# A nanobody against an AraC family ligand-binding domain

The target was an AraC family ligand-binding domain-containing protein from Agathobaculum, possibly just one domain of it. The site centred on a strand running from Met69 to Glu72, flanked by Trp90 and Pro92 and by the stretch from Phe118 to Glu123.

Target sequence: MRIVDTGVLTPSFMDFSLPSEFAKSALYYCPQFGQFICNSDYRIERNGIDQYLLIYINSGSLCIRTDGMAVEAHEGEIALFDCRKPHCCWCPDKVDFYWFHFNGASSKQYTEYLTERFGLVHEKQPMIFRQRRSGRFRSDFTVSDVICLLKNAEWALTLSWGSKRIDTKVCP

Starting nanobody: QVQLVESGGGLVQAEGSLRLSCLVSGDVKFLNGLGWYRQAPGKQREFVARIYWGGRTRYADSVRGRFTISKDNSKKTLYLQMGSLQPEDTAVYYCRLVWDGIYWGQGTQVTVSS

Here is the predicted structure of the unmutated complex.
């Protein structure tokens, strides 16, 4: 897929997937995804996309402003937000990040829950918090759980992933 | 327009304590994307501490356990409580905000004598 975004460097890639009618009705699905390697010319402003966006920072940092919040996501961190709202992402220096848009199933509810609790930026959590049950509802559910749910719905995404997967860096 | 003003620096003896403040002025809705950086003479500016939405924090290894970052949204102020100060902590300390761009304060000098 040819990339036309300013500041996106040559080794970057992205691709699209058309979800089946079944996937749209019953599964999580990923209509677009990629890995962007950017310089400081990178800046995008978007709104009105009926999808949610998950970003994993492989190196460098990415600035994000949306929904009255602004944050810088650093190496090893995850950003998660609602693309229907106005949002701006820009690279202050250099960044290498994986990204995927997703929707379906409980995507709205999970995104709202995590954003209300933790804001836009999350740390990759050890699975140890999943062992805290009963009265620890919030600590049993993280952004890593969303990624694992999307990985577990992989049969709907299999044709679009190829050999480019981010789950080994984000989901244990 | 967004402005950041640091205060609370000064001269302190080793093992002493200081509390830095960073007042954020301008049209900033929430104190997100805030952190402290420092620059020692002849060195590059380095990360010290960062605070996220909901109060989660991250520290450089060199200050973990000695420094505590906090914020007060109602006062639009970021704090850095510095304890067990060592001469190696001598630097100009800067606060940094991400909002519609990246903003830095003018810095406040911290000098730790032996």

All structures and outcomes here were computed, so each change in binding is a prediction rather than a measurement. Residues are numbered sequentially along each chain, not by an antibody scheme.

At the outset, the nanobody's CDR2 reached target Met69, His74, Glu77 and the region around Val121. In CDR3, Arg96 formed a salt bridge with target Glu72, while Val98, Trp99 and Ile102 lay against the central strand and its surroundings. Each round altered the best design so far and was compared with it.

## CDR1 and CDR2 beside the central strand

In round 1, tyrosine 52 to glycine and arginine 56 to asparagine, both in CDR2, came out behind in the prediction. Gly52 lost the tyrosine's hydrogen bond to target Glu77 and its packing against Glu77 and Val121. Asn56 exchanged the arginine's bond to the Val121 backbone for one to Glu123, apparently too little compensation.

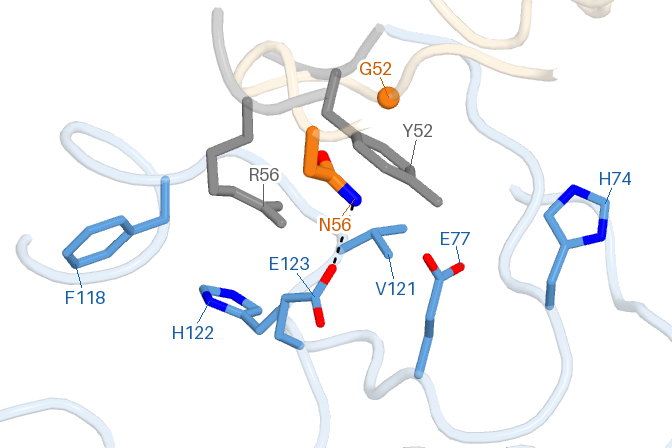
Tyrosine 52 to glycine and arginine 56 to asparagine near target Glu77, Val121 and Glu123, with old side chains gray, new ones orange and target residues blue. In every panel, a dashed line is a polar contact in that particular model; the text goes by what most predictions agree on, which may be fewer bonds.

Round 2, asparagine 32 to serine in CDR1, was predicted to stabilize the complex. The asparagine had only grazed target Met69 and Ala70, whereas serine hydrogen-bonded to the Ala70 backbone, as did the backbone of neighbouring binder Gly33. This closer fit to the strand probably outweighed binder Trp53 leaving target Phe118. Ser32 was carried forward.

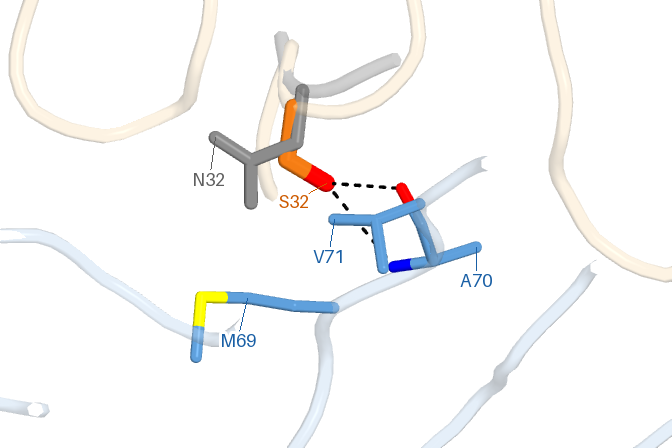
Asparagine 32 to serine beside target Met69, Ala70 and Val71.

Round 3 paired arginine 56 to lysine with isoleucine 102 to leucine in CDR3, and came out behind in the prediction. Leucine kept the contacts with target Cys63 and Pro92. Arg56 had been bonding to the target's Val121 backbone and forming a salt bridge with Glu123, and lysine retained neither. Charge alone seemed a poor substitute for arginine's branched, hydrogen-bonding tip.

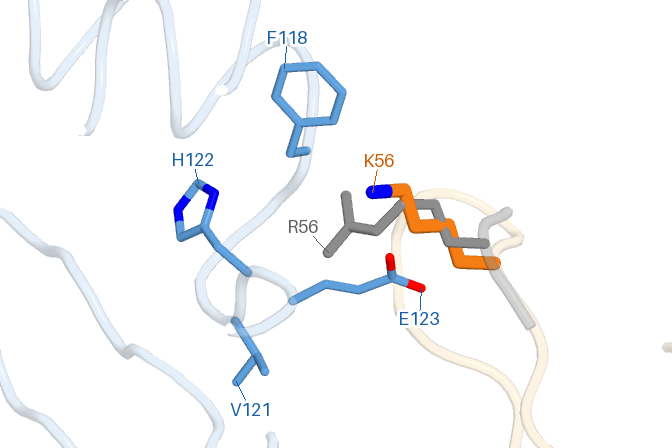
Arginine 56 to lysine near target Val121 and Glu123.

Round 4 combined serine 32 to leucine, glycine 54 to alanine in CDR2 and glycine 101 to glutamate in CDR3, and was predicted to destabilize the complex greatly. Leucine lacks the hydroxyl suited to the target's Ala70 backbone, and the glycines had only brushed target Arg117, Phe118 and Trp90. No reliable pose emerged, so the cause remained unresolved.

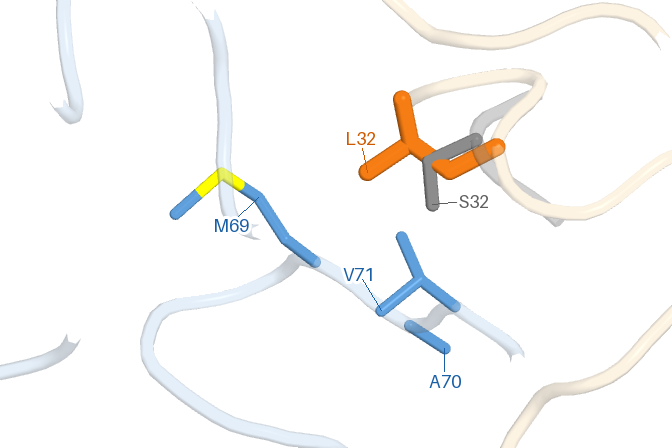
Serine 32 to leucine beside target Met69, Ala70 and Val71.

## Around Met69 and Trp90

In round 5, tryptophan 53 to aspartate in CDR2 and glycine 101 to threonine came out ahead in the prediction. Of the tryptophan's target partners, Met69, Glu116 and Gly119, aspartate kept only Met69, while Thr101 stayed marginal to Trp90. CDR3 shifted, however: the Asp100 backbone bonded to target Arg43, and Ile102 gained Trp90 as Val98 left it and Val71. Neither substitution could be credited alone, and both were kept.

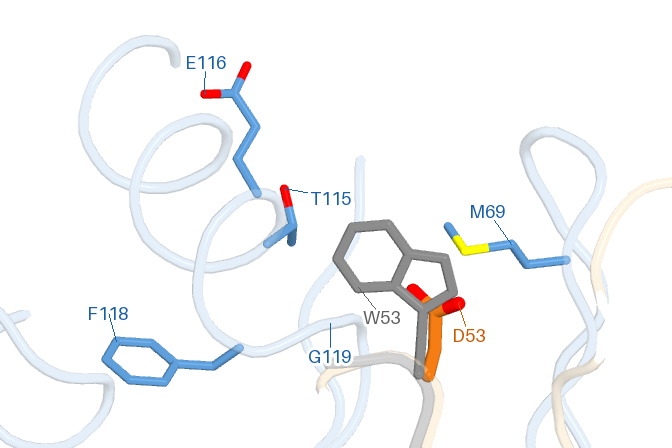
Tryptophan 53 to aspartate near target Met69, Glu116 and Gly119.

Serine 32 to arginine and glycine 33 to serine, the CDR1 pair of round 6, were predicted to destabilize the complex. Both positions gave up their hydrogen bonds to the target's Ala70 backbone, resting instead against Met69 and Val71, respectively. Binder Phe30 and Asp53 also left Met69, and the Arg43 bond disappeared, suggesting a broadly loosened fit.

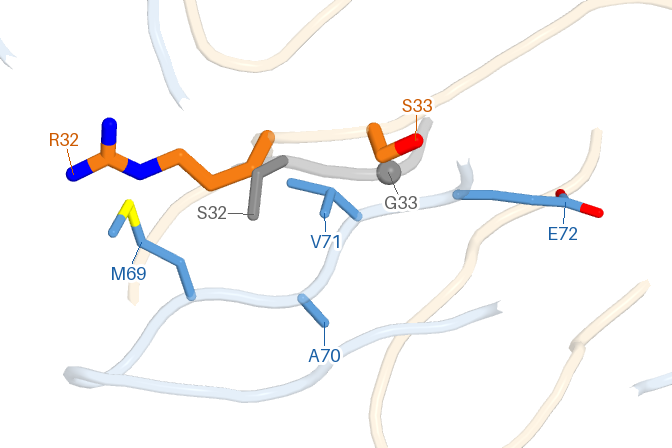
Serine 32 to arginine and glycine 33 to serine along target Met69 to Glu72.

Round 7, lysine 29 to aspartate in CDR1 with aspartate 53 to asparagine, came out far behind in the prediction. Position 29 hardly met target Gly68 in either form, and Asn53 drew back from Met69. Binder Tyr52 lost its packing with target Glu77, and Val98 traded Glu72 for Trp90. These modest shifts did not explain so large a drop.

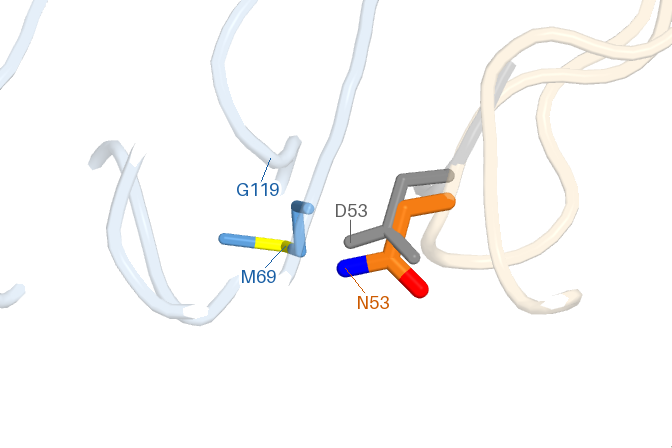
Aspartate 53 to asparagine near target Met69 and Gly119.

In round 8, arginine 58 to tyrosine in CDR2 was predicted to destabilize the complex. Arginine had only skimmed target Glu77, and tyrosine found no lasting partner. Binder Arg50 lost its bond to target His74, while Asp53 and Val98 slipped from Met69 and Glu72. A positive charge may have suited this acidic neighbourhood even from a distance.

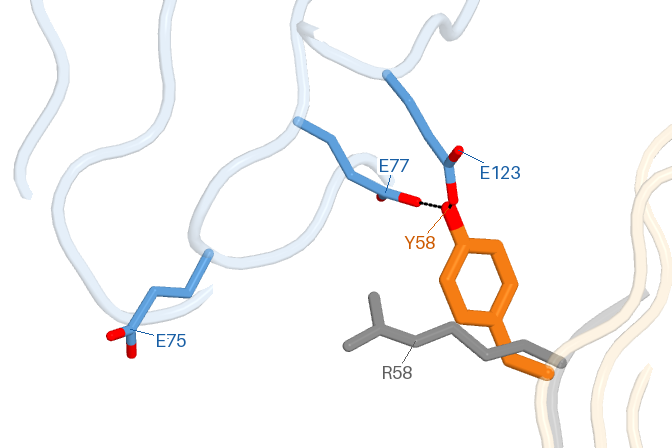
Arginine 58 to tyrosine near target Glu75, Glu77 and Glu123.

Aspartate 53 to valine came out behind in the prediction in round 9. Valine lay against target Met69 just as aspartate had, although binder Tyr52 lost its packing with Glu77. A nonpolar side chain seemed to offer no advantage here, but the contacts did little to explain the cost.

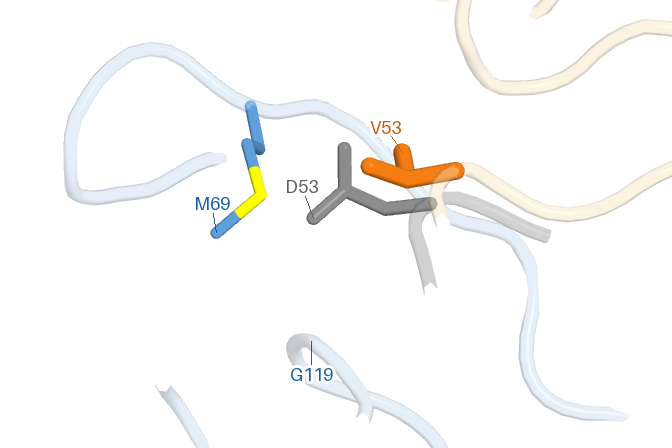
Aspartate 53 to valine near target Met69 and Gly119.

## The Phe118 loop and the CDR3 flank

Round 10, glycine 54 to asparagine with isoleucine 102 to lysine, was predicted to destabilize the complex severely. Gly54 had sat at the fringe of target Arg117 to Gly119, and Ile102 against Trp90 and Pro92. Placing polar groups at these largely nonpolar spots may have been costly, but the variant yielded no dependable pose to inspect.

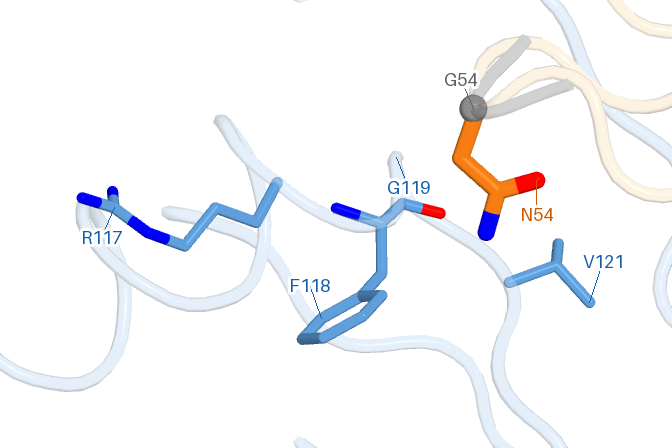
Glycine 54 to asparagine, overlaid on the earlier design's pose, near target Arg117, Phe118 and Gly119.

In round 11, glycine 33 to aspartate, glycine 54 to leucine and threonine 101 to arginine came out ahead in the prediction. Leucine nestled against target Met69, Phe118 and Gly119, a good match for its hydrophobic side chain. Asp33 gave up the Ala70 bond but met target Val71 and bonded to the Glu72 backbone, despite the nearby like charge. Arg101 remained peripheral to Trp90.

Elsewhere, binder Arg50 moved from target His74 to the Glu72 backbone, Asp53 bonded to the Val121 backbone, and Ser32 replaced Phe30 against Met69. The new packing and backbone bonds plausibly shared the gain, and all three substitutions went forward.

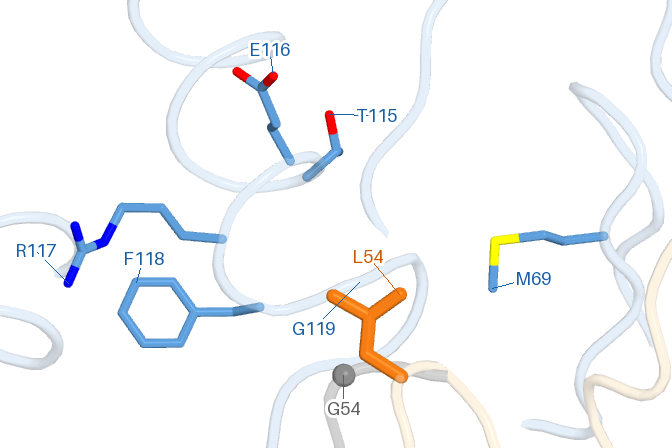
Glycine 54 to leucine beside target Met69, Phe118 and Gly119.

Round 12 introduced aspartate 33 to serine, arginine 101 to isoleucine and isoleucine 102 to alanine, and fell far behind in the prediction. It removed the aspartate that had met target Val71 and Glu72 and shortened the side chain covering Trp90 and Pro92; Arg101 had made little contact. Without a trustworthy pose, the loss could not be apportioned.

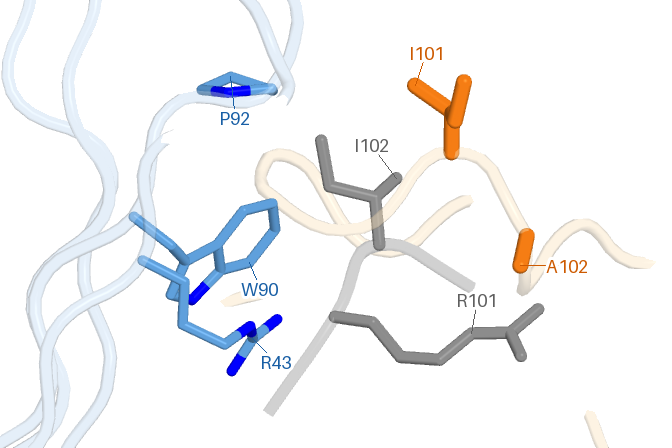
Arginine 101 to isoleucine and isoleucine 102 to alanine, overlaid on the earlier design's pose, near target Arg43, Trp90 and Pro92.

## The backbone at Ala70 and Val121

Serine 32 to asparagine, the reversal in round 13, came out about level in the prediction. Asparagine now matched serine, touching target Met69 and bonding to the Ala70 backbone, with some repacking nearby. Serine's earlier advantage thus seemed to depend on its surroundings. Ser32 stayed.

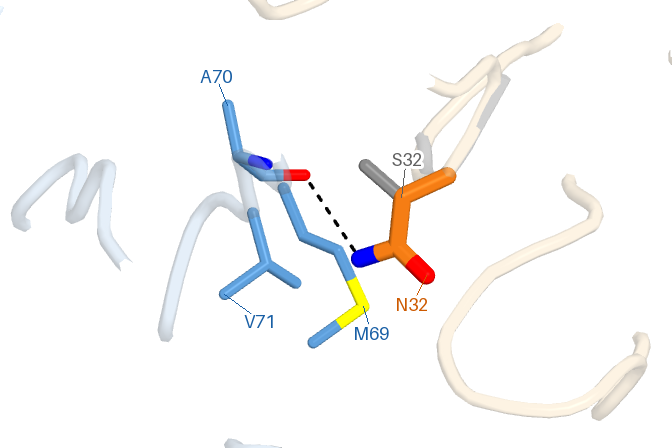
Serine 32 to asparagine beside target Met69, Ala70 and Val71.

In round 14, arginine 58 to lysine left the predicted stability essentially unchanged. Neither side chain held a steady contact with the target. Unlike tyrosine, lysine preserved the charge, consistent with a loose electrostatic role. Arg58 was retained.

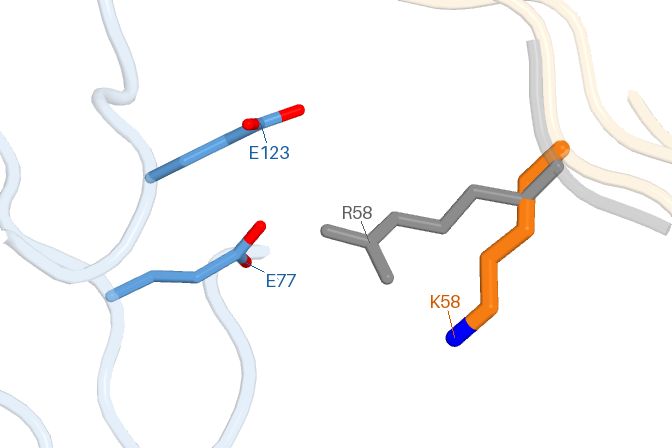
Arginine 58 to lysine near target Glu77 and Glu123.

Round 15 tested aspartate 53 to asparagine alone, which was predicted to destabilize the complex. Asp53 had by now settled against target Val71, Gly119 and Leu120, bonding to the backbone of Leu120 and Val121. Asn53 merely grazed Met69, and binder Leu54 slid from Met69 and Gly119 toward Arg117. A carboxylate, which accepts hydrogen bonds through both oxygens, probably suited this backbone better than an amide.

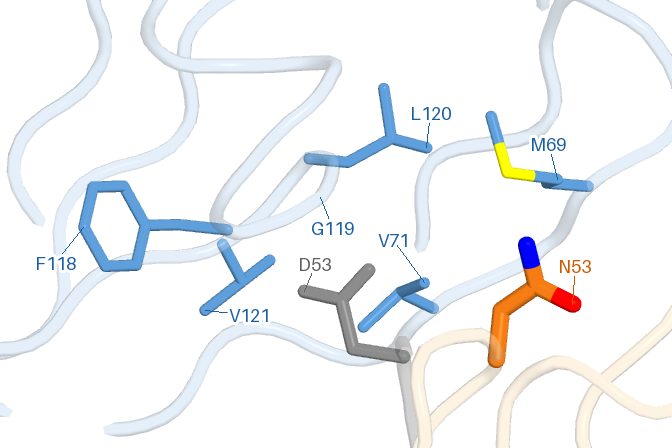
Aspartate 53 to asparagine near target Val71, Gly119, Leu120 and Val121.

Round 16 brought phenylalanine 30 to glutamine in CDR1, arginine 56 to glycine and arginine 58 to serine, and came out far behind in the prediction. Gln30 kept the contact with target Gly68, and position 58 still had no partner. Gly56 lost the bond to the target's Val121 backbone, and binder Asp53 lost much of its hold. Stripping positive charge from beside target Glu77 and Glu123 may have added to the cost.

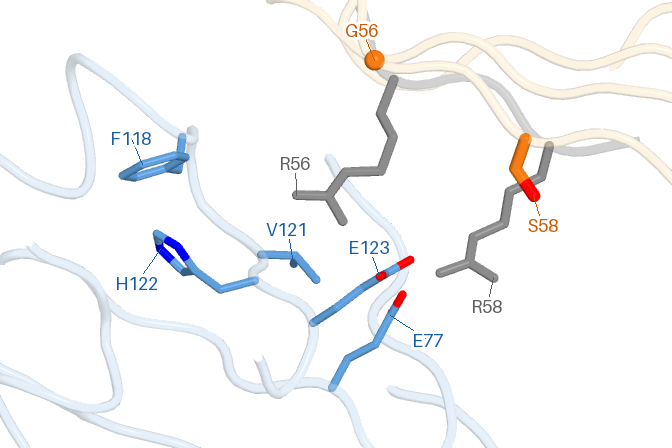
Arginine 56 to glycine and arginine 58 to serine near target Glu77, Val121 and Glu123.

In round 17, serine 32 to asparagine, aspartate 33 to glutamate and tyrosine 52 to leucine were predicted to destabilize the complex. Asn32 kept its bond to target Ala70, and Glu33 preserved the aspartate's contacts while adding a backbone bond to Ala70. Leu52 lost even the tyrosine's light touch on target Val71 and Glu77. Although binder Arg50 gained a salt bridge to Glu77, Asp53 lost its Val121 bond and Leu54 left Met69, suggesting that CDR2 had been unsettled.

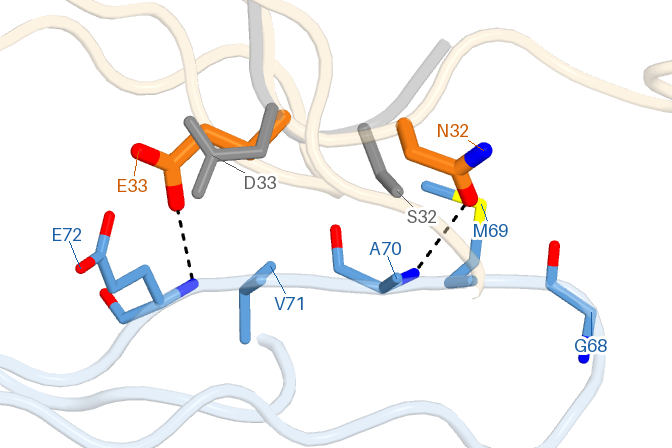
Serine 32 to asparagine and aspartate 33 to glutamate along target Gly68 to Glu72.

Round 18, leucine 54 to lysine with aspartate 100 to glutamate in CDR3, came out behind in the prediction. Lysine kept target Phe118 and Gly119 and reached Arg117 and the Glu116 backbone, but left Met69. Glu100 lost the backbone bond to target Arg43 and the packing against Arg65. Binder Asp53 again lost its Val121 bond, and new bonds from Arg50 and Tyr52 to target Glu77 apparently could not compensate.

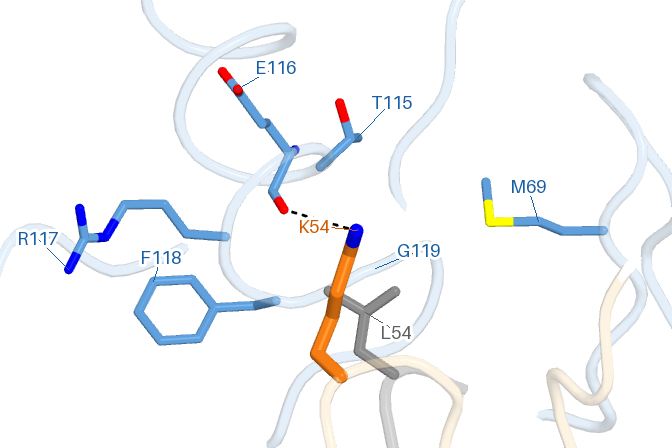
Leucine 54 to lysine near target Met69 and Glu116 to Gly119.

## The assembled interface

The best design overall came from round 11 and differed from the start at Ser32, Asp33, Asp53, Leu54 and Arg101. It came out far ahead of the starting nanobody in the prediction, with a confidently modelled interface.

Final nanobody: QVQLVESGGGLVQAEGSLRLSCLVSGDVKFLSDLGWYRQAPGKQREFVARIYDLGRTRYADSVRGRFTISKDNSKKTLYLQMGSLQPEDTAVYYCRLVWDRIYWGQGTQVTVSS

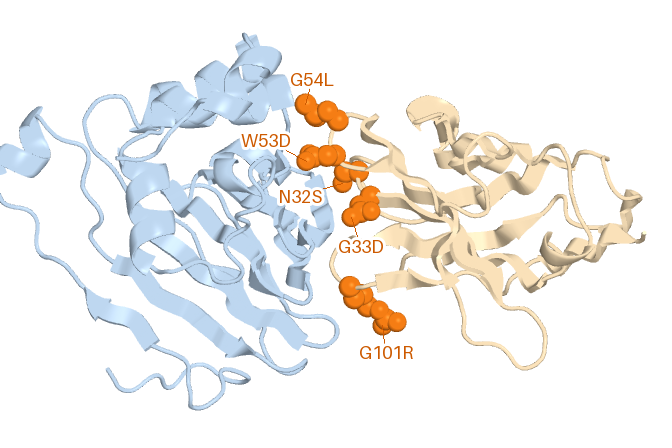
The whole final complex, with the target pale blue, the binder pale orange and side chains that differ from the start as orange spheres.

The predictions favored a binder that hydrogen-bonded to this target's exposed backbone. That meant serine or asparagine at binder position 32 for target Ala70, aspartate at 53 for Leu120 and Val121, and arginine at 56 for Val121. Binder Asp33 and Arg50 served the Glu72 backbone, and the backbone of Asp100 met target Arg43.

They also favored nonpolar cover: leucine at binder position 54 against target Met69 and Phe118, and isoleucine at 102 against Trp90 and Pro92, though neither position was varied alone. Binder Arg96, salt-bridged to target Glu72, and Val98 and Trp99 along the central strand were never substituted. Position 58 accepted arginine or lysine, while Arg101 had no clear contact role.

The predictions argued against asparagine or valine at binder position 53 and tyrosine at 58. Less certainly, since the substitutions came in combinations, they disfavored leucine or arginine at 32 and replacing Tyr52, Arg56 or Ile102.